# Mutating a minibinder against an Agrococcus Asp23/Gls24 protein

The target is an Asp23/Gls24 family envelope stress response protein from Agrococcus. Its site consists of an exposed strand edge, a neighbouring helix and the surrounding loops.

Target sequence: MTEGQQRVECGGRTSISARSLHAIATRLASEAARTRDSDVSLNLSDDNGLLRAAVRLPLAVAPLGQPVMERAHGIRTAITEGMQRFADRAVSAVDVRFEGVNLPQERRVR

Starting minibinder, 74 residues: MEEKERVYIKKEFSMEEFKKHQKKIEEFIDKYIEFIIKNGLPPTSNLEIEITPEFVKIEINISLKDFEKFLKLL

Folding the sequences together gives this model.
């Protein structure tokens, strides 16, 4: 935590850990889908030097008014643009899988 | 106990095929989701939709009774 030089490495690229990339991508997906981070399962893989994201998440509680393809596009756009902006990483593809509309129907505390 | 019959539907469309029928497919999905939500359907009902650059895949797992109820709403 020493702060002799607060400047990040300026060799022309930013070094971001795999865990940080995953956390950033997860936040981007959850915000675009209007769901919680804990509801998002995300895998990042290498696609010839680019990122490929596989995202699994539930459908939103209020699915009315927006087609599934538009939702998937929103998630893909958010991840693609966000990873470029915040992590300087290009994304080649985003696979979106909506799993389950049967959200936890019992939220009762026992 | 009555027999518990289930309907398992698995359909995969290439992206070209999906685009050709996109409006109908999306209307079906929206109606199915609305049906699940409005009827408070049980944990035994599910829907999976996978969208990649190459294809769209839709999977449904629902009881026969609930599925027949759904069909009457179409």
């Amino acid at each position: 935590m020493t702060e002799g030089q607060q400047r990040v490495e300026c060799g022309g690229r930013t070094s971001i850990s795999a865990r940080s990339l995953h956390a950033i991508a997860t936040r981007l997906a959850s915000e675009a889908a209007r769901t919680r981070d804990s509801d998002v399962s995300l895998n990042l893989s290498d696609d010839n030097g680019l990122l490929r994201a596989a995202v699994r998440l539930p459908l939103a509680v209020a699915p009315l008014g927006q087609p599934v393809m538009e939702r998937a596009h929103g998630i893909r756009t958010a991840i693609t643009e966000g990873m470029q902006r915040f992590a300087d990483r290009a994304v080649s593809a985003v696979d979106v899988r909506f799993e389950g509309v049967n959200l936890p129907q019992e939220r009762r505390v026992r | 106990m009555e027999e518990k019959e289930r309907v398992y539907i698995k359909k995969e469309f290439s992206m070209e095929e999906f685009k050709k029928h996109q409006k109908k497919i999306e209307e079906f999905i929206d109606k199915y989701i609305e049906f699940i939500i409005k009827n408070g359907l049980p944990p035994t009902s599910n829907l999976e939709i996978e969208i990649t650059p190459e294809f769209v895949k839709i999977e449904i797992n629902i009881s026969l009774k609930d599925f027949e109820k759904f069909l009457k709403l179409l």

The binder's second strand pairs with the target backbone at Val96, Phe98 and Gly100, while its first helix rests against target Leu59, Met69 and Val101. All structures and outcomes here come from model predictions, not experiments. Each round mutates the best design so far, called the reference, and only improvements are carried forward.

1. On the binder's second strand, Ile51 touches target Val68, Met69 and Ala72, while Glu54 in the following loop forms a salt bridge with target Arg52. Is Ile51Val/Glu54Asp likely to harm binding? Prediction: Yes, likely harmful. No reliable bound arrangement emerges. Both side chains shorten and may fall short of their partners, though neither mutation is tested alone.

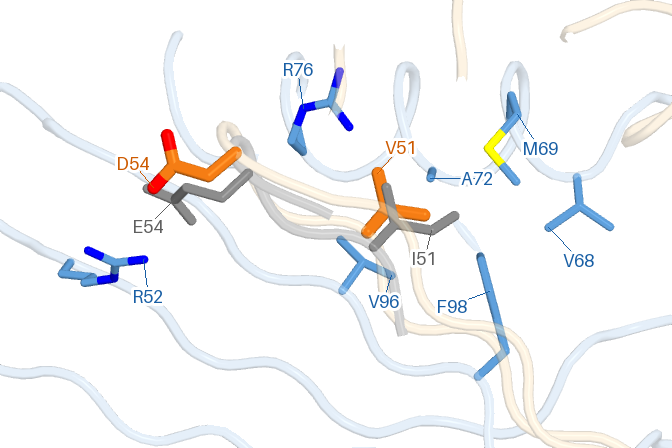
Ile51Val/Glu54Asp near target Arg52, Val68, Met69 and Ala72, with old side chains gray, new ones orange and target residues blue. Dashes in these pictures mark polar contacts in a single prediction; only those that persist from model to model count as bonds in the text.

2. Binder Glu50, on the same strand, lies against target Arg97. Would Glu50Lys help or hurt the interaction? Prediction: Hurt. Lysine still touches Arg97, so repulsion between positive charges probably outweighs the packing gained elsewhere.

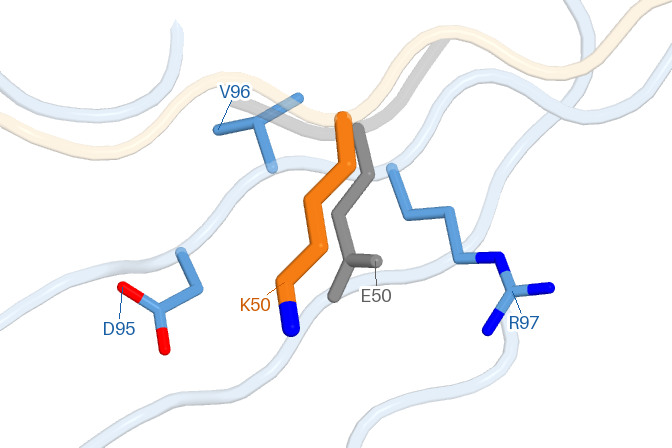
Glu50Lys beside target Asp95 and Arg97.

3. Binder Glu26, in the first helix, grazes target Pro67 and Met69; strand residue Glu48 meets target Glu99; and loop residue Pro53 skims the surface around target Ala93. Does Glu26Leu/Glu48Arg/Pro53Leu impair binding? Prediction: Yes, severely. The binder cannot be placed with confidence, leaving no contacts to show which mutation is responsible.

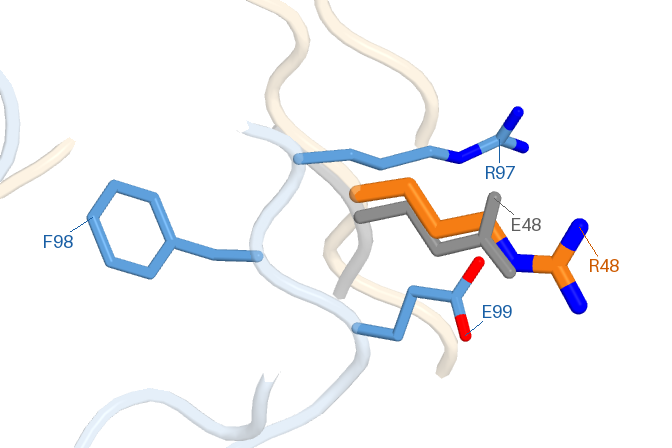
Glu48Arg beside target Arg97, Phe98 and Glu99.

4. Binder Ile49, in the pairing strand, contacts target Val68 and Phe98. Will Ile49Val let the binder engage the target more strongly? Prediction: No, about as strongly. Valine loses Val68 but keeps the packing and backbone hydrogen bond with Phe98, which apparently suffice. The reference keeps Ile49.

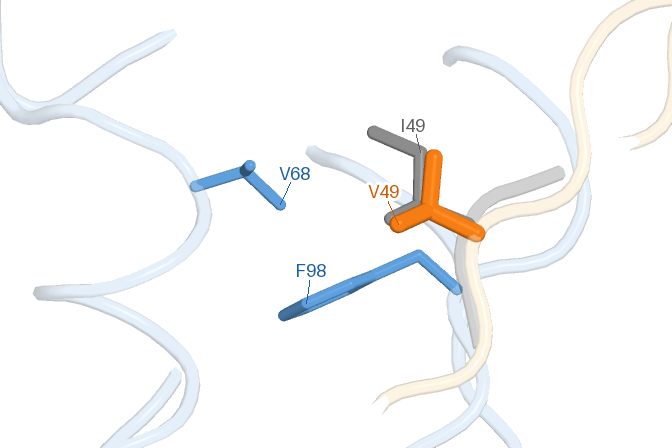
Ile49Val beside target Val68 and Phe98.

5. Binder Glu26 brushes target Pro67 and Met69, while Glu48 and Glu50 meet target Glu99 and Arg97, respectively. What does Glu26Lys/Glu48Asp/Glu50Gly do to binding? Prediction: It weakens binding greatly. The complex becomes uncertain. Flexible glycine and aspartate both suit strands poorly and may loosen the pairing, although Lys26 could also contribute.

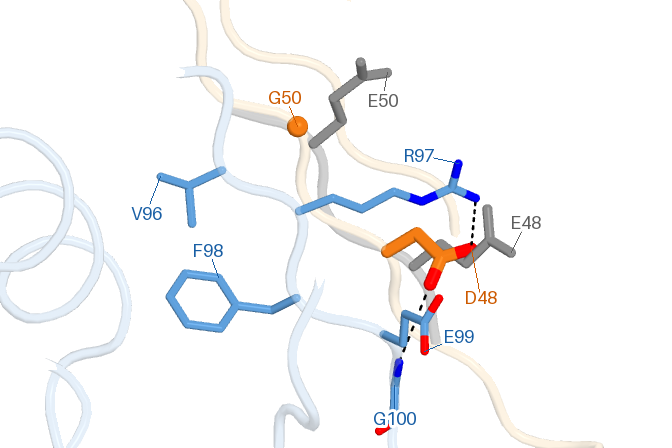
Glu48Asp/Glu50Gly opposite target Arg97 and Glu99.

6. Binder Glu26 lies near target Pro67, loop residue Pro43 grazes target Asn102, and Glu54 pairs with target Arg52. Would Glu26Asp/Pro43Asn/Glu54Arg be a gain or a loss for binding? Prediction: A loss. Asp26 settles against Pro67, but Asn43 and Arg54 make no lasting contact. The missing salt bridge is one plausible cause.

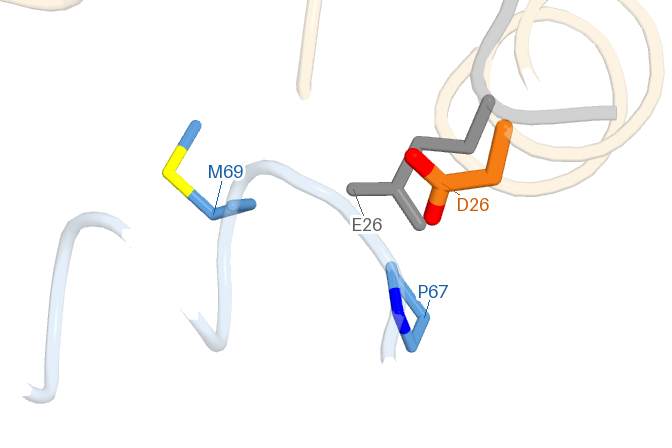
Glu26Asp beside target Pro67 and Met69.

7. Binder Ile49 and Ile51 cover target Val68, Met69, Ala72 and Phe98, with Glu50 facing target Arg97. Is Ile49Trp/Glu50Tyr/Ile51Phe likely to harm binding? Prediction: Yes, likely harmful. No dependable placement is found. Three consecutive aromatic rings may be too bulky for the strands to pair closely.

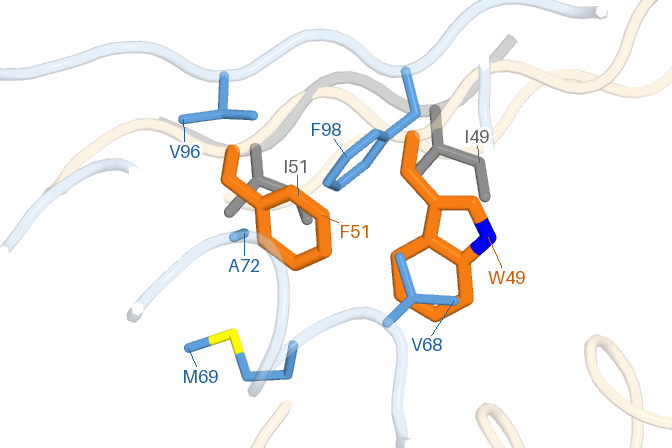
Ile49Trp/Ile51Phe near target Val68, Met69, Ala72 and Phe98.

8. Binder Ile49 sits against the nonpolar side chains of target Val68 and Phe98. Would Ile49Glu help or hurt the interaction? Prediction: Hurt. Glutamate keeps the Phe98 contacts and gains a salt bridge with target Arg71, but leaves Val68, and binder Ile33 loses target Val101. Stripping water from a charge in this greasy spot probably costs more than the bridge returns.

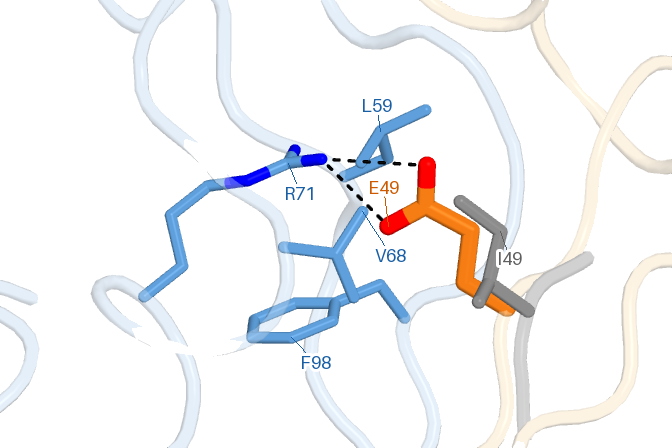
Ile49Glu among target Val68, Arg71 and Phe98.

9. Binder strand residue Leu47 touches target Val101 and shares a backbone hydrogen bond with target Gly100; Glu54 bridges to target Arg52. Does Leu47Phe/Glu54Asp impair binding? Prediction: Yes, binding is impaired. The binder's position is unresolved. Glu54Asp, shared with round 1, is a suspect, but crowding by phenylalanine is also possible.

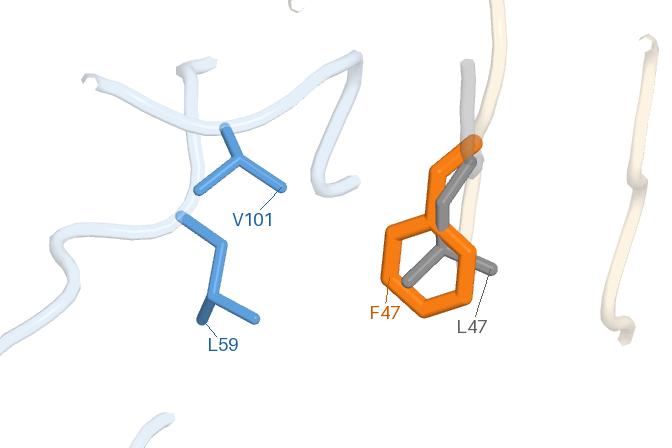
Leu47Phe near target Leu59 and Val101.

10. Binder Ile37, in the first helix, skims target Val61 and Val101; Glu48 faces the like-charged target Glu99; and Ile49 contacts target Val68 and Phe98. Will Ile37Leu/Glu48Leu/Ile49Met make the binder engage more strongly? Prediction: No, about as strongly. Leu37 nestles against target Val61, Val101 and Leu103, Leu48 meets Glu99, and Met49 preserves isoleucine's contacts. Extra contacts need not bring a net benefit, and the reference stands.

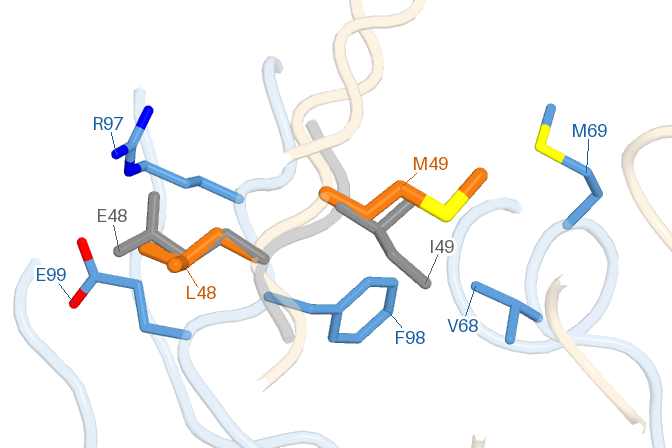
Glu48Leu/Ile49Met near target Val68, Phe98 and Glu99.

11. Binder Lys19, in the first helix, has no stable contact with the target. What does Lys19Phe do to binding? Prediction: It strengthens binding, and this design becomes the reference. Phe19 also lacks a steady partner, but binder Glu26 now hydrogen-bonds to the backbone of target Met69, and binder Ile29 reaches target Val68. The effect seems indirect, perhaps through better seating of the helix.

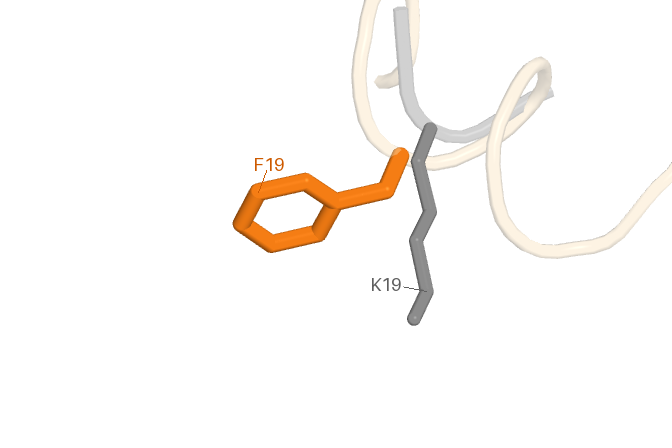
Lys19Phe, with no target residue close enough to show.

12. Binder helix residue Ile33 touches target Leu59 and Val101. Glu48, still against target Glu99, now forms a salt bridge with target Arg97. Would Ile33Ala/Glu48Val be a gain or a loss for binding? Prediction: A gain, and both are kept. Val48 lies against Arg97 and Glu99, while Ala33 retains only Val101. Binder Ile37 gains Val101 as Ile29 leaves target Val68. Valine favors strands and removes a negative charge beside Glu99, which may repay the lost bridge, though its share cannot be separated from alanine's.

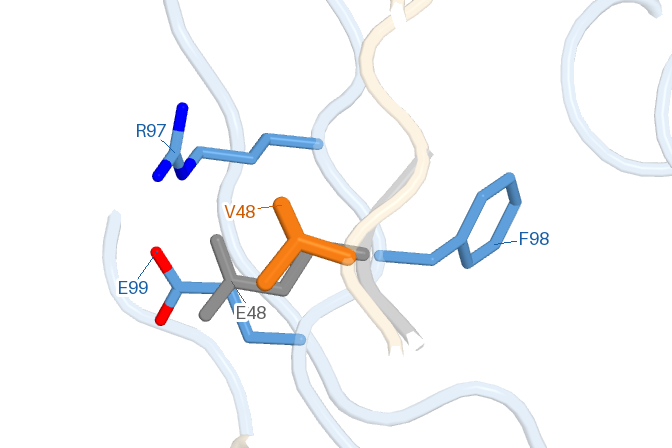
Glu48Val opposite target Arg97 and Glu99.

13. Binder Leu71, in the second helix, makes no sustained target contact. Is Leu71Lys likely to harm binding? Prediction: No, likely beneficial, so it joins the reference. Lysine makes no sustained contact either, and the interface does not explain the gain.

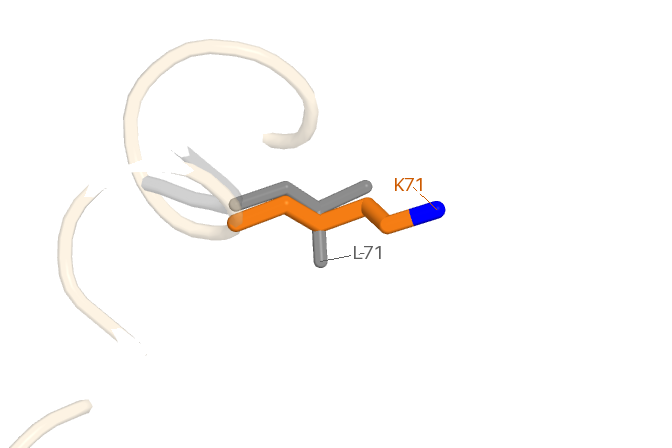
Leu71Lys, with no target residue near enough to draw.

14. Binder Glu26 now rests on target Pro67 and Val68 and hydrogen-bonds to the backbone of target Val68 and Met69. Would Glu26Ile help or hurt the interaction? Prediction: Hurt. Isoleucine touches Met69, but the hydrogen bonds vanish and packing shifts elsewhere. Glutamate probably caps exposed backbone NH groups at the start of the target helix, which a hydrocarbon side chain cannot do.

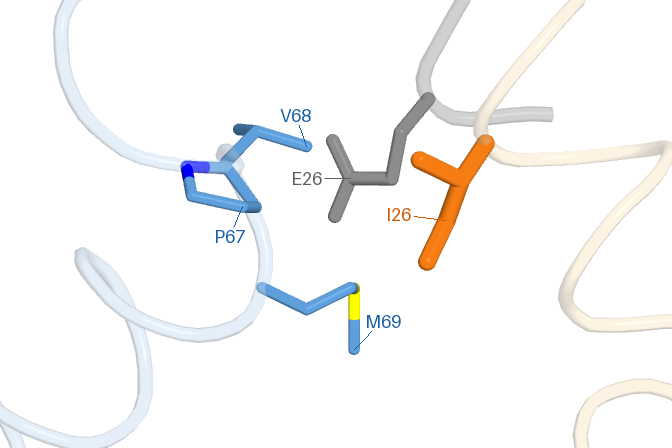
Glu26Ile beside target Pro67, Val68 and Met69.

15. Binder Glu2, near the chain's start, and Glu34, in the first helix, lack steady target partners; Glu50 forms a salt bridge with target Arg97. Does Glu2Asp/Glu34His/Glu50Leu impair binding? Prediction: No, it improves binding, and all three carry forward. His34 meets target Val61, Leu50 lies along Arg97, and binder Ile29 regains target Val68, while Asp2 stays free. Arginine's long carbon stem may suit leucine, and the new helix contacts may also help.

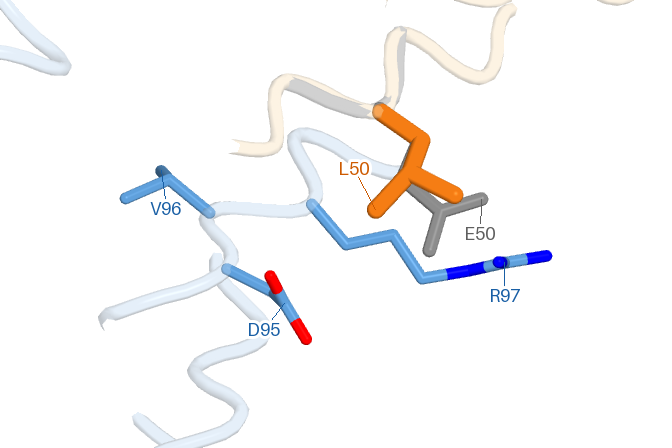
Glu50Leu beside target Asp95 and Arg97.

16. Along the binder's first helix, Phe18 touches target Met69, His34 touches target Val61, and Ile37 contacts target Val61, Val101, Asn102 and Leu103. Will Phe18Leu/His34Tyr/Ile37Phe let the binder engage more strongly? Prediction: No, less strongly. Leu18 keeps Met69, but binder Met15 and Phe19 lose it. Tyr34 only grazes Val61, and Phe37 gives up Val101 and Asn102. Together, the size changes may unseat the helix.

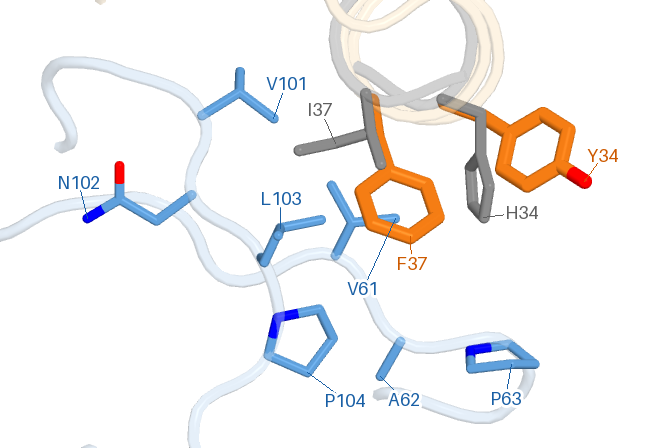
His34Tyr/Ile37Phe near target Val61, Val101 and Leu103.

17. Binder Glu26 hydrogen-bonds to the backbone of target Val68 and Met69, while Val56, on the binder's third strand, brushes Met69. What does Glu26Gly/Val56Ala do to binding? Prediction: It weakens binding greatly. Neither new residue holds a contact, and binder Phe19 loses Met69. Loss of the helix cap fits round 14; glycine's flexibility or the smaller Ala56 may add to the damage.

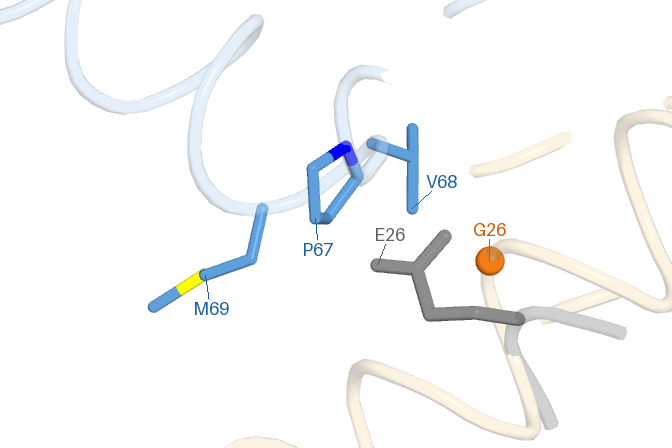
Glu26Gly beside target Pro67, Val68 and Met69.

18. Binder Leu50 lies along target Arg97. Would the reversion Leu50Glu be a gain or a loss for binding? Prediction: A loss. The salt bridge with Arg97 returns, but binder Phe19 slips off target Met69. This isolates a benefit of leucine from round 15, suggesting that nonpolar packing or a steadier strand is worth more here than an exposed charge pair.

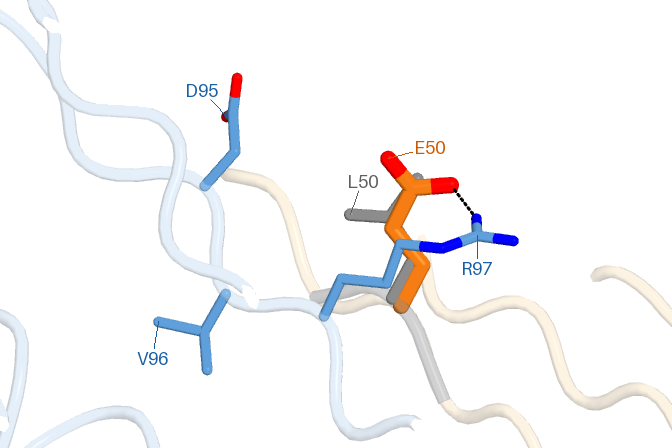
Leu50Glu beside target Asp95 and Arg97.

19. Binder loop residues Pro42 and Pro43 have no persistent target contact, while strand residue Asn46 hydrogen-bonds to the backbone of target Gly100. Is Pro42Glu/Pro43Lys/Asn46Arg likely to harm binding? Prediction: No, likely beneficial, and all three are kept. Arg46 trades that hydrogen bond for a salt bridge with target Glu99, despite the nearby positive target Arg97. Glu42 skims target Val101, and Lys43 stays free. The new bridge, a loop relaxed by losing its prolines, or both could be responsible.

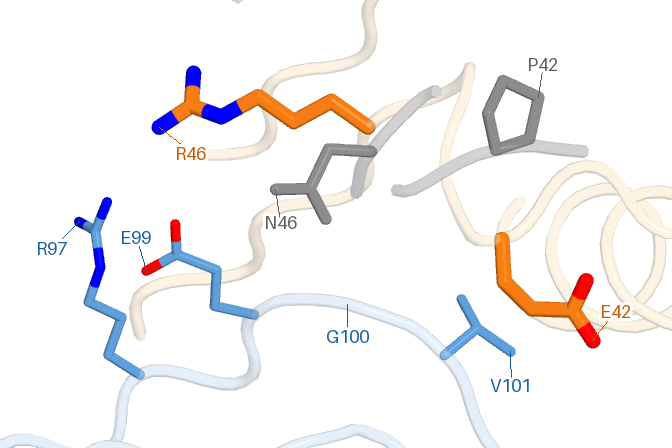
Pro42Glu/Asn46Arg near target Arg97, Glu99, Gly100 and Val101.

The best design is the one from round 19, carrying Glu2Asp/Lys19Phe/Ile33Ala/Glu34His/Pro42Glu/Pro43Lys/Asn46Arg/Glu48Val/Glu50Leu/Leu71Lys. It is predicted to be far better than the start, with a confidently modelled interface.

Final sequence: MDEKERVYIKKEFSMEEFFKHQKKIEEFIDKYAHFIIKNGLEKTSRLVILITPEFVKIEINISLKDFEKFKKLL

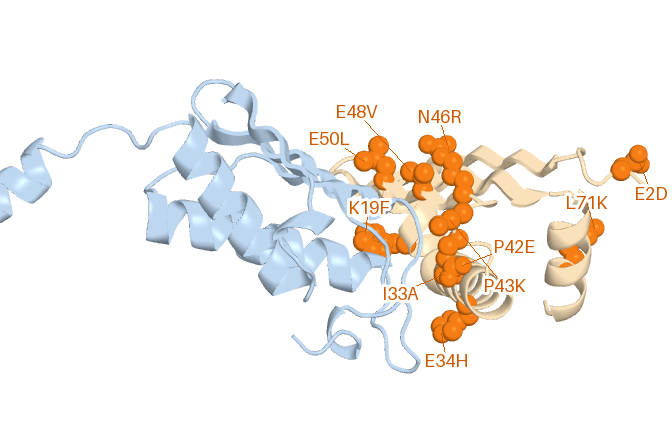
The final complex, with the target pale blue, the binder pale orange and side chains that differ from the start as orange spheres.

Against this target, the predictions favor a binder strand whose positions 47, 49 and 51 pair with the backbone of target Gly100, Phe98 and Val96 and carry medium-sized nonpolar side chains. Position 49 tolerates valine and, alongside other mutations, methionine. On the strand's other face, leucine at 50 is preferred to either charge tried against target Arg97. Binder Val48 and Arg46 meet target Glu99, though each arrives as part of a group, and binder Glu54 retains its bridge to target Arg52.

On the binder's first helix, the predictions favor glutamate at 26 to accept hydrogen bonds from the backbone of target Val68 and Met69. Binder Met15, Phe18 and Phe19 surround Met69, and Ile29 meets Val68. Further along, binder His34, Ile36 and Ile37 cover the target loops at Val61, Val101 and Leu103.

The predictions argue against removing the hydrogen-bonding side chain at binder position 26, or trading nonpolar packing at 49 or 50 for a salt bridge. Less certainly, since the evidence comes from grouped mutations, they disfavor replacing Glu54, putting glycine in the pairing strand, and placing aromatic rings at 37, 47, 49 or 51.